The target was an HPt domain-containing protein from Acidobacteriaceae.

Target sequence: MTPKDAPEINALLMSLWERGLPQVRERLEVLDRAATAAASGKLTEDLQAEALEITHKFAGSLGMFGYTEGTEVAQQLEQVLENPTLERSSKVAGLVVQLRRALQLE

Starting nanobody, numbered sequentially along the chain: QVQLQESGGGLVQAGGSLRLSCAASGNIDLDYFEGWYRQAPGKEREFVAGITDDSPYYADSVKGRFTISRDNAKNTVYLQMNSLKPEDTAVYYCAAFDEEEFEMYWGQGTQVTVSS

All structures and effects on binding described here came from computation, and none was measured in an experiment.

## Mutant 1: Y32F/F97L

Y32F/F97L was predicted to bind much more weakly than its parent, the starting nanobody. In CDR3, F97 had lain against target L16, M64 and F65, whereas the smaller leucine reached only L16. F32 in CDR1 settled against target L16 and R19, but binder F33 lost target I9, and binder D60 lost its backbone hydrogen bond to target D5. The gains in CDR1 apparently could not offset these losses, and the parent was kept.

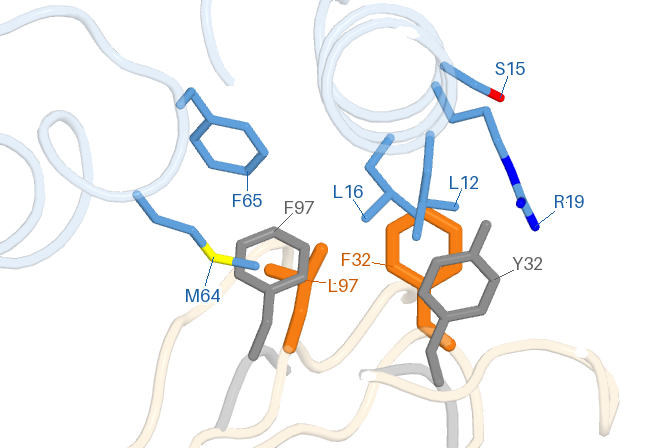
F97L and Y32F near target L16, R19, M64 and F65, with old side chains in gray, new ones in orange and target residues in blue. Only one of the repeated predictions is pictured each time, with dashes for its possible hydrogen bonds; some don't hold up in repeat predictions, and the text doesn't count them.

## Mutant 2: Y32F/M104A

Y32F/M104A was predicted to boost binding greatly. Binder Y32 had only grazed target R19, and F32 made no stable contact. In CDR3, alanine preserved the contacts of M104 with target S61 and M64. Framework residues Y37 and W106 now also met target M64, with Y37 hydrogen bonding to its backbone, although binder F47 and D60 let go of target A6 and D5, respectively. Shortening residue 104 plausibly allowed the framework to approach the target helix. This mutant became the parent.

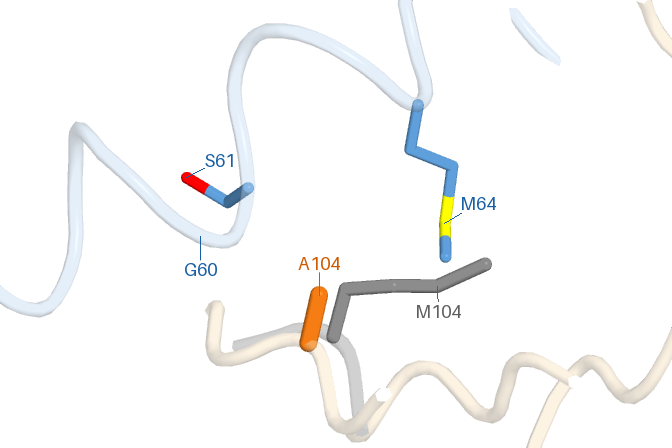
M104A beside target G60, S61 and M64.

## Mutant 3: Y57R/F97I

Y57R/F97I was predicted to diminish binding sharply. Y57 in CDR2 had covered target E8, I9 and L12, but arginine retained only L12. Binder I97 held target M64 and F65 while giving up L16, and binder F33 lost target I9. Nonpolar coverage of the target's first helix thus thinned, which probably outweighed new contacts from binder A95 to target M64 and binder F102 to target Q23.

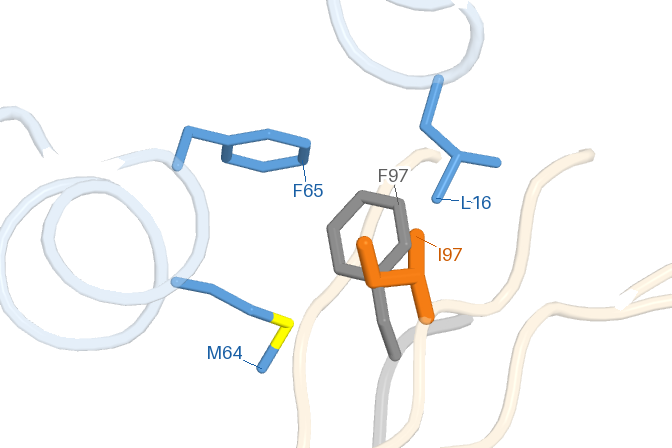
F97I among target L16, M64 and F65.

## Mutant 4: F33I/F97E

With F33I/F97E, the nanobody was predicted to bind far more weakly. The CDR1 ring of F33 had spanned target I9, L12 and L16, of which isoleucine touched only L16. Binder E97 lost target L16 and placed an acidic side chain against M64 and F65. Burying a charge among nonpolar groups is generally costly, so either mutation could have contributed.

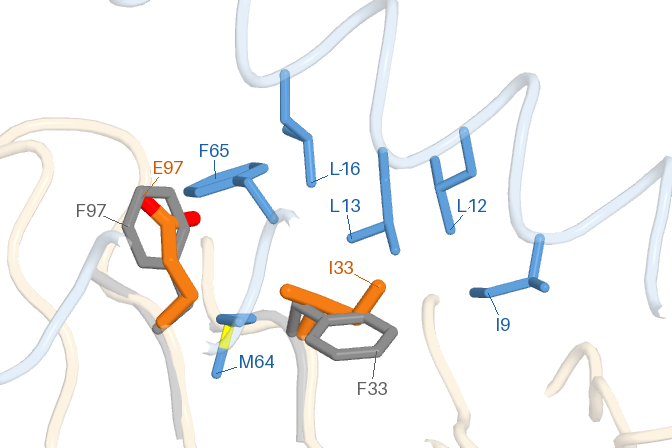
F33I and F97E with target I9, L12, L16, M64 and F65.

## Mutant 5: Y57I/A104Q

Y57I/A104Q was predicted to diminish binding substantially. Binder I57 still met target E8, I9 and L12, as tyrosine had. Binder Q104 kept target M64 but lost S61, and framework Y37 and W106 both parted from target M64, breaking the Y37 hydrogen bond. This pattern suggested that a longer side chain at 104 held the framework away.

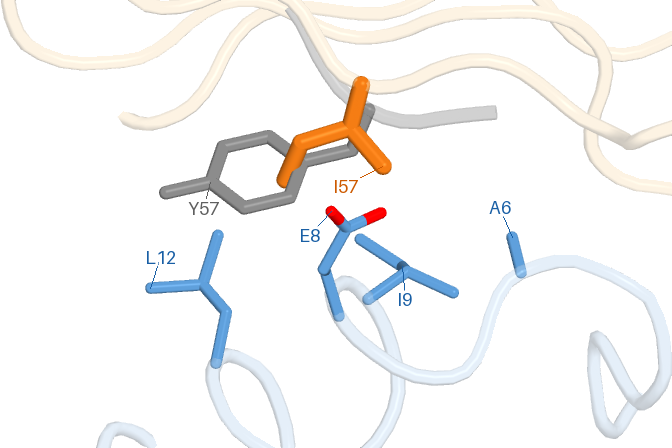
Y57I beside target E8, I9 and L12.

## Mutant 6: F33N/F102E

The F33N/F102E mutant was predicted to bind more weakly than the parent. F102 in CDR3 had nestled among target W17, G20, V24 and F65. Glutamate kept the backbone hydrogen bond to target R27 but otherwise met only G20 and Q23. Binder N33 retained target L16 without I9 or L12, and the nanobody shifted on the target. Polar side chains seemed poor substitutes on these hydrophobic surfaces.

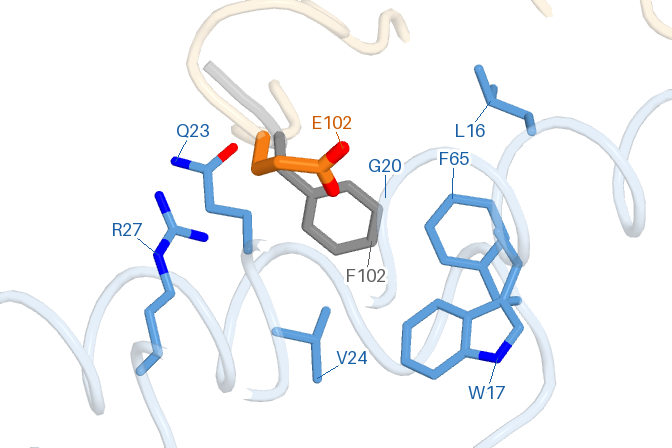
F102E amid target W17, G20, Q23, V24, R27 and F65.

## Mutant 7: F33L/F97Y

F33L/F97Y left predicted binding essentially unchanged. Binder L33 kept target L12 but lost I9 and L16, while Y97 preserved the aromatic bridge across target L16, M64 and F65. Elsewhere in CDR3, E99 gained a backbone hydrogen bond to target Q23, E101 a salt bridge to target K57, and F102 a contact with target F58. Gains and losses may have balanced, and the parent was retained.

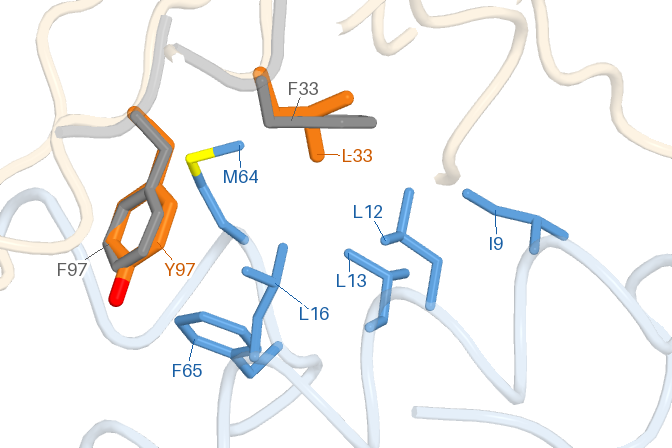
F33L and F97Y facing target I9, L12, L16, M64 and F65.

## Mutant 8: E99R/F102G

E99R/F102G was predicted to diminish binding severely. E99 in CDR3 had formed a salt bridge with target R19, and arginine put a like charge there instead. Glycine at binder position 102, having no side chain, vacated the site formed by target W17, G20, V24 and F65 and lost the hydrogen bond to R27. A new salt bridge between binder E103 and target K57 evidently did not compensate.

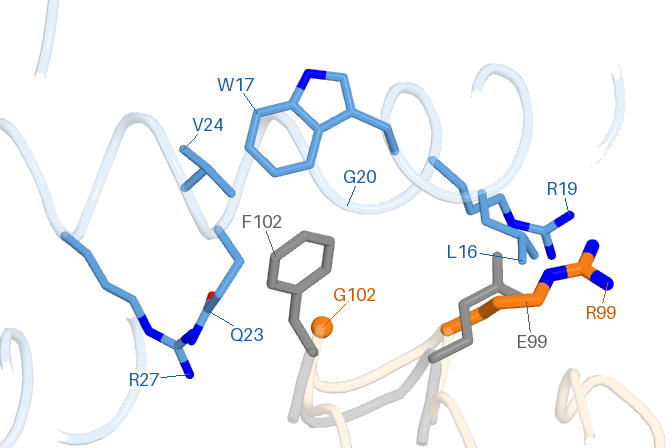
F102G and E99R near target W17, R19, G20, V24 and R27.

## Mutant 9: F33W/F102I

The nanobody carrying F33W/F102I was predicted to bind much more weakly. Binder W33 gained target L13 and M64, but neither it nor binder Y57 still reached target I9. Binder I102 kept the backbone hydrogen bond to target R27, yet rested on Q23 in place of the hydrophobic site around W17. A larger ring in CDR1 apparently did not make up for the surface left uncovered.

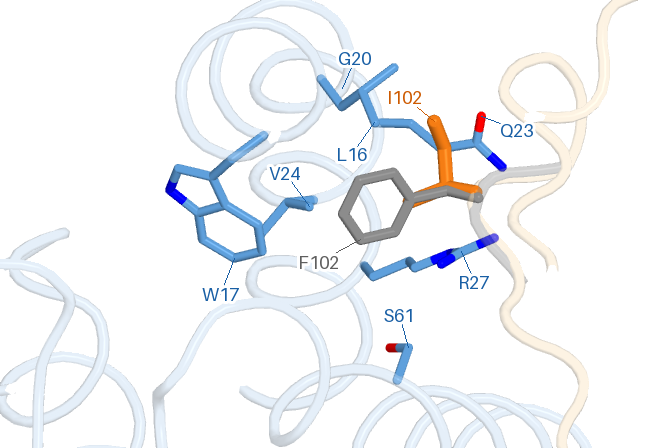
F102I with target W17, G20, Q23, V24 and R27.

## Mutant 10: F97W/E101P

F97W/E101P was predicted to diminish binding. Binder W97 kept target L16, M64 and F65 and added R19. Proline at CDR3 position 101 lost the backbone hydrogen bond to target R27, perhaps by constraining the loop. Binder E99 and E100 gained hydrogen bonds to target Q23, but E99 left target L16, and binder F33 and Y57 left target I9. The effects of the two mutations could not be separated.

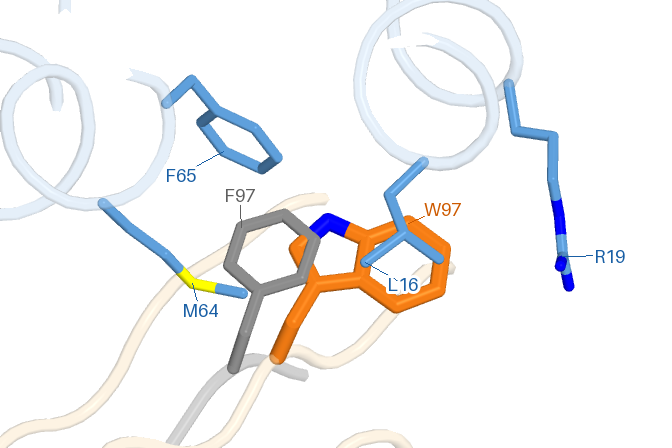
F97W among target L16, R19, M64 and F65.

## Mutant 11: A96S/A104M

A96S/A104M was predicted to bind far more weakly than the parent. Binder A96 had merely brushed target M64, and serine made no lasting contact. The restored methionine at 104 touched target M64 but not S61, and binder Y37 lost its hydrogen bond to the M64 backbone. The resemblance to mutant 5 supported a need for little bulk at 104, although A96S may also have mattered.

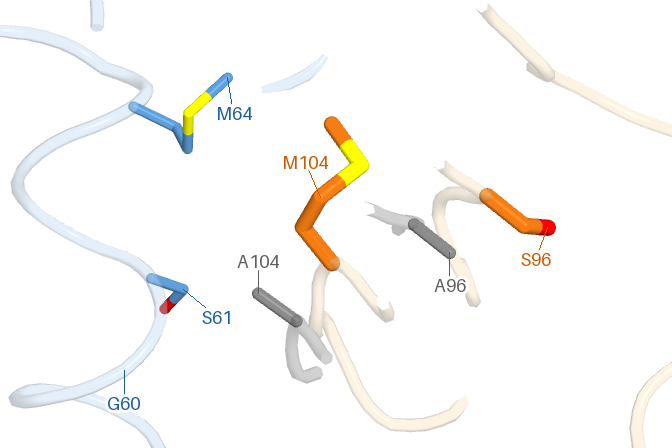
A104M and A96S near target G60, S61 and M64.

## Mutant 12: Y57R/Y58V

Y57R/Y58V was predicted to bind about as tightly as the parent and was not carried forward. Binder R57 again kept target L12 but lost E8 and I9, while neighboring position 58 remained peripheral. Binder F47 gained target L13 as binder F33 lost target I9. The tolerance of arginine here suggested that F97I was the more damaging mutation in mutant 3.

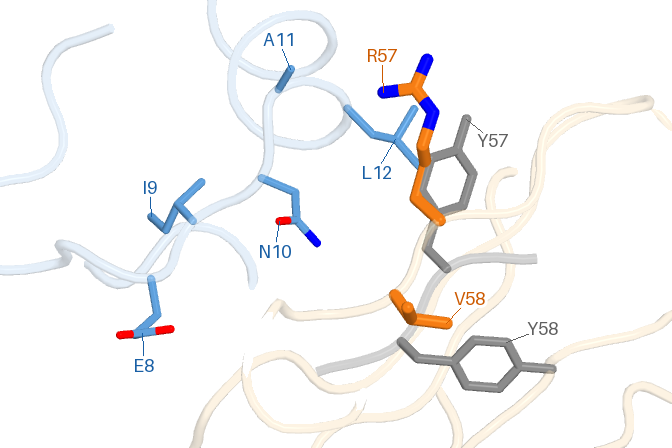
Y57R and Y58V alongside target E8, I9, N10 and L12.

## Mutant 13: Y57W/F97W

Together, Y57W/F97W were predicted to diminish binding. Both tryptophans kept the contacts of the rings they replaced, and binder W97 added target S61. Binder F32 also gained target L16 and R19. As in mutant 10, however, binder F33 lost target I9 and binder E99 lost target L16, hinting that the bulkier ring at 97 disturbed its neighbors.

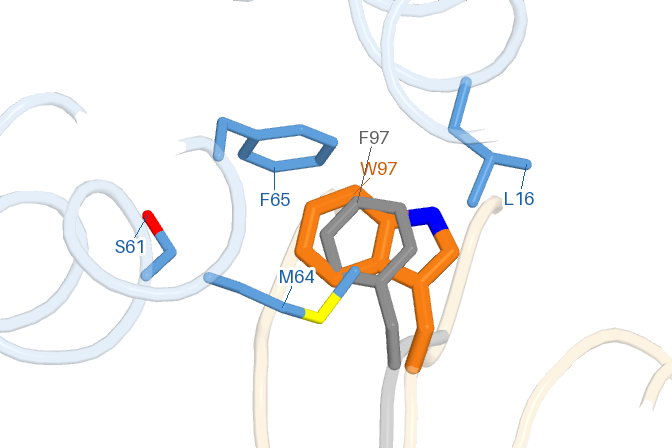
F97W beside target L16, S61, M64 and F65.

## Mutant 14: L30E/T52F

L30E/T52F was predicted to bind more tightly. In CDR2, T52 had touched only target L12, whereas phenylalanine extended across L12 and L16, which lie a helical turn apart and offer a nonpolar face to a ring. Position 30 in CDR1 made no persistent contact as either leucine or glutamate. T52F was therefore the likelier contributor, though it was not tested alone. Both mutations passed into the new parent.

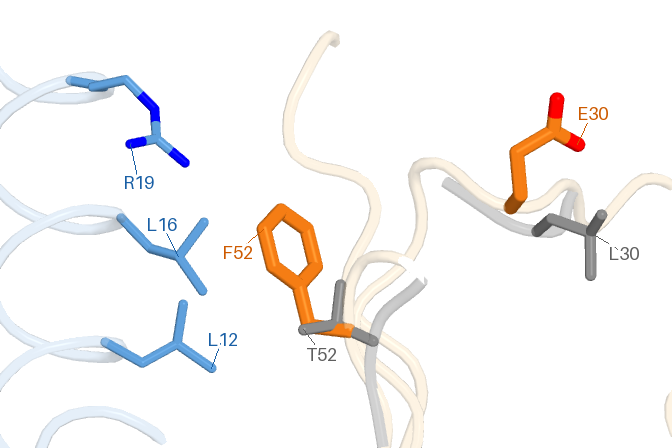
T52F and L30E with target L12, L16 and R19.

## Mutant 15: F52V/E99L

F52V/E99L was predicted to diminish binding greatly. Binder V52 reached target L12 but not L16. Binder L99 lay against target L16 and R19 but could not form the salt bridge that glutamate had made. Binder F33 and Y57 also lost target I9, and binder F97 lost target L16, suggesting a looser fit along the whole helix.

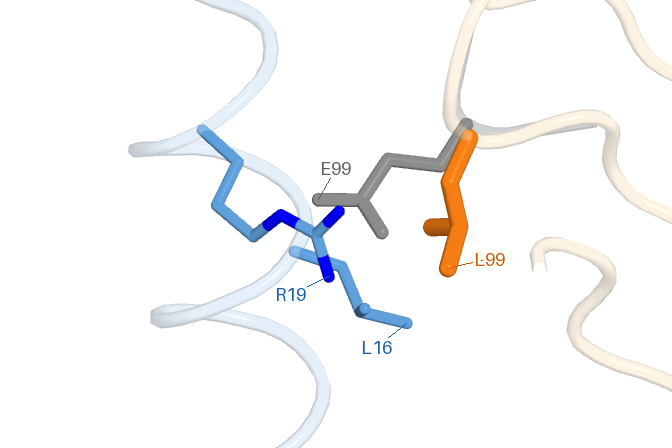
E99L next to target L16 and R19.

## Mutant 16: E99R/F102V

Predicted binding was little altered by E99R/F102V, so the parent stayed. Binder R99 lost the salt bridge and brought a like charge near target R19, but formed a backbone hydrogen bond to it. Binder V102 met target G20 and Q23, losing W17, V24 and F65. Unlike glycine in mutant 8, it preserved the hydrogen bond to target R27. Weaker mutants had kept that bond too, so the contacts did not fully explain this tolerance.

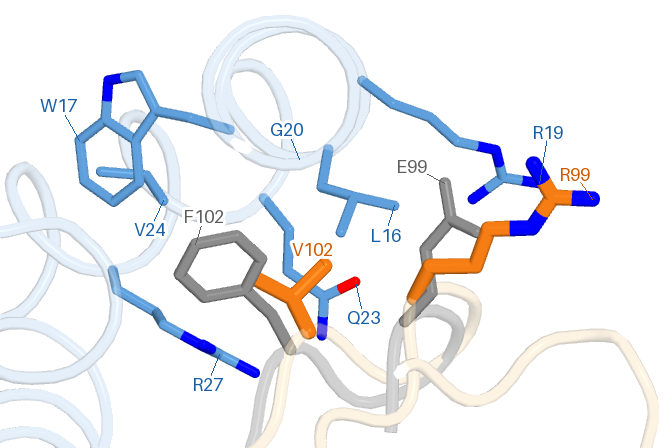
F102V and E99R amid target W17, R19, G20, Q23 and R27.

## Mutant 17: F102L/A104P

The F102L/A104P mutant was predicted to bind much more weakly. Binder L102 lay against target G20, Q23 and R27, no longer reaching W17, V24 or F65. Binder P104 added target G60 to S61 and M64, but binder F33 lost target I9 and M64, and binder F97 lost target L16. Since valine had been tolerated at 102, a CDR3 backbone stiffened by proline may have shared the responsibility.

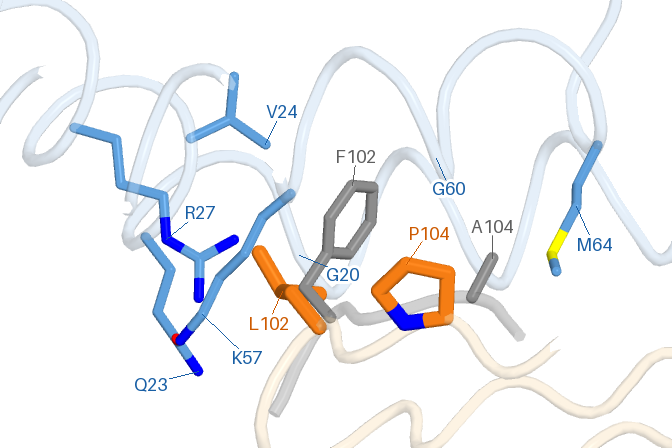
F102L and A104P near target G20, Q23, R27, G60 and M64.

## Mutant 18: F33R/F102E

F33R/F102E was predicted to diminish binding. In this parent, F33 had contacted target I9, L12, L16 and M64. Arginine abandoned them all and sat near the positive charge of target R19. Binder E102 again traded target W17, V24 and F65 for Q23, and the nanobody changed position. Both charges appeared ill suited to the nonpolar sites that the rings had filled.

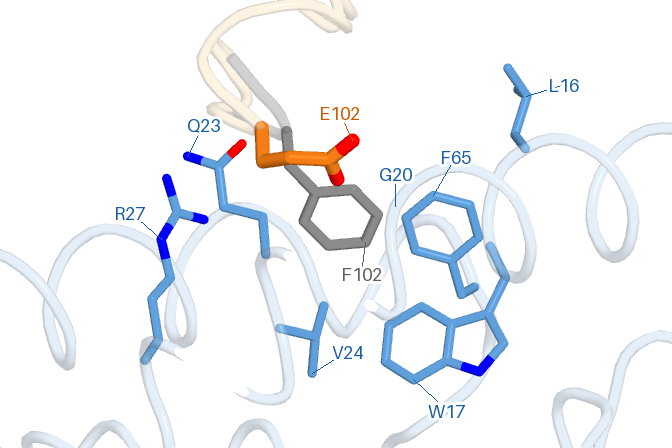
F102E beside target W17, G20, Q23, V24 and F65.

## Mutant 19: F52W/Y57W

F52W/Y57W was predicted to leave binding about the same. Binder W52 added target R19 to L12 and L16, while binder W57 kept target L12 but lost P7, E8 and I9. Binder F33 and F47 also left target I9, with F47 gaining L13. The larger rings seemed to redistribute contact without improving it, and neither was kept.

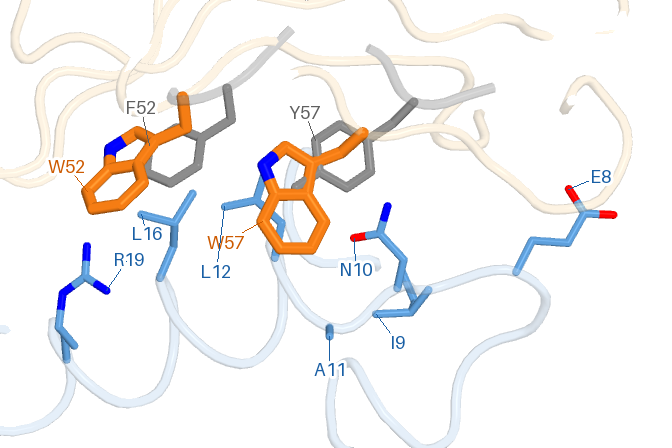
F52W and Y57W along target E8, I9, L12, L16 and R19.

## The resulting design

The best design was mutant 14, which carried L30E/Y32F/T52F/M104A and was predicted to bind far more tightly than the starting nanobody.

Final sequence: QVQLQESGGGLVQAGGSLRLSCAASGNIDEDFFEGWYRQAPGKEREFVAGIFDDSPYYADSVKGRFTISRDNAKNTVYLQMNSLKPEDTAVYYCAAFDEEEFEAYWGQGTQVTVSS

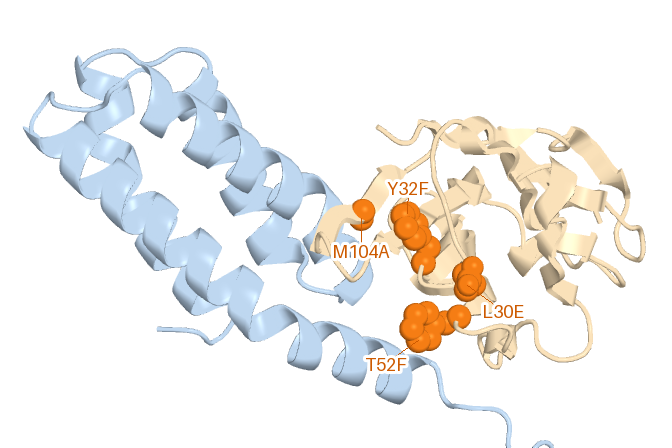
The whole final complex, with the target in pale blue, the binder in pale orange and side chains that differ from the start as orange spheres.

## What the predictions favored

The predictions favored aromatic coverage of the target's nonpolar helical surface. Binder F33 and F52 covered target L12 and L16, with F33 also reaching I9 and M64. Binder position 97 linked target L16 to M64 and F65 and appeared best served by phenylalanine or tyrosine. Binder F102 filled the site around target W17 and V24, although valine was tolerated in one pairing. Binder position 57 was more permissive, accepting arginine or tryptophan in some combinations.

At binder position 104 the predictions favored alanine, probably because it let framework Y37 and W106 close on target M64 and hydrogen bond to the target backbone. Polar contacts completed the modelled interface, including a salt bridge from binder E99 to target R19, CDR3 backbone hydrogen bonds to target Q23 and R27, and a hydrogen bond from framework E44 to target T68.

The binder choices to avoid, as inferred from paired mutations, were charged or small polar residues at 33, 97 and 102, aliphatic residues or tryptophan at 97, glycine at 102, and long side chains or proline at 104.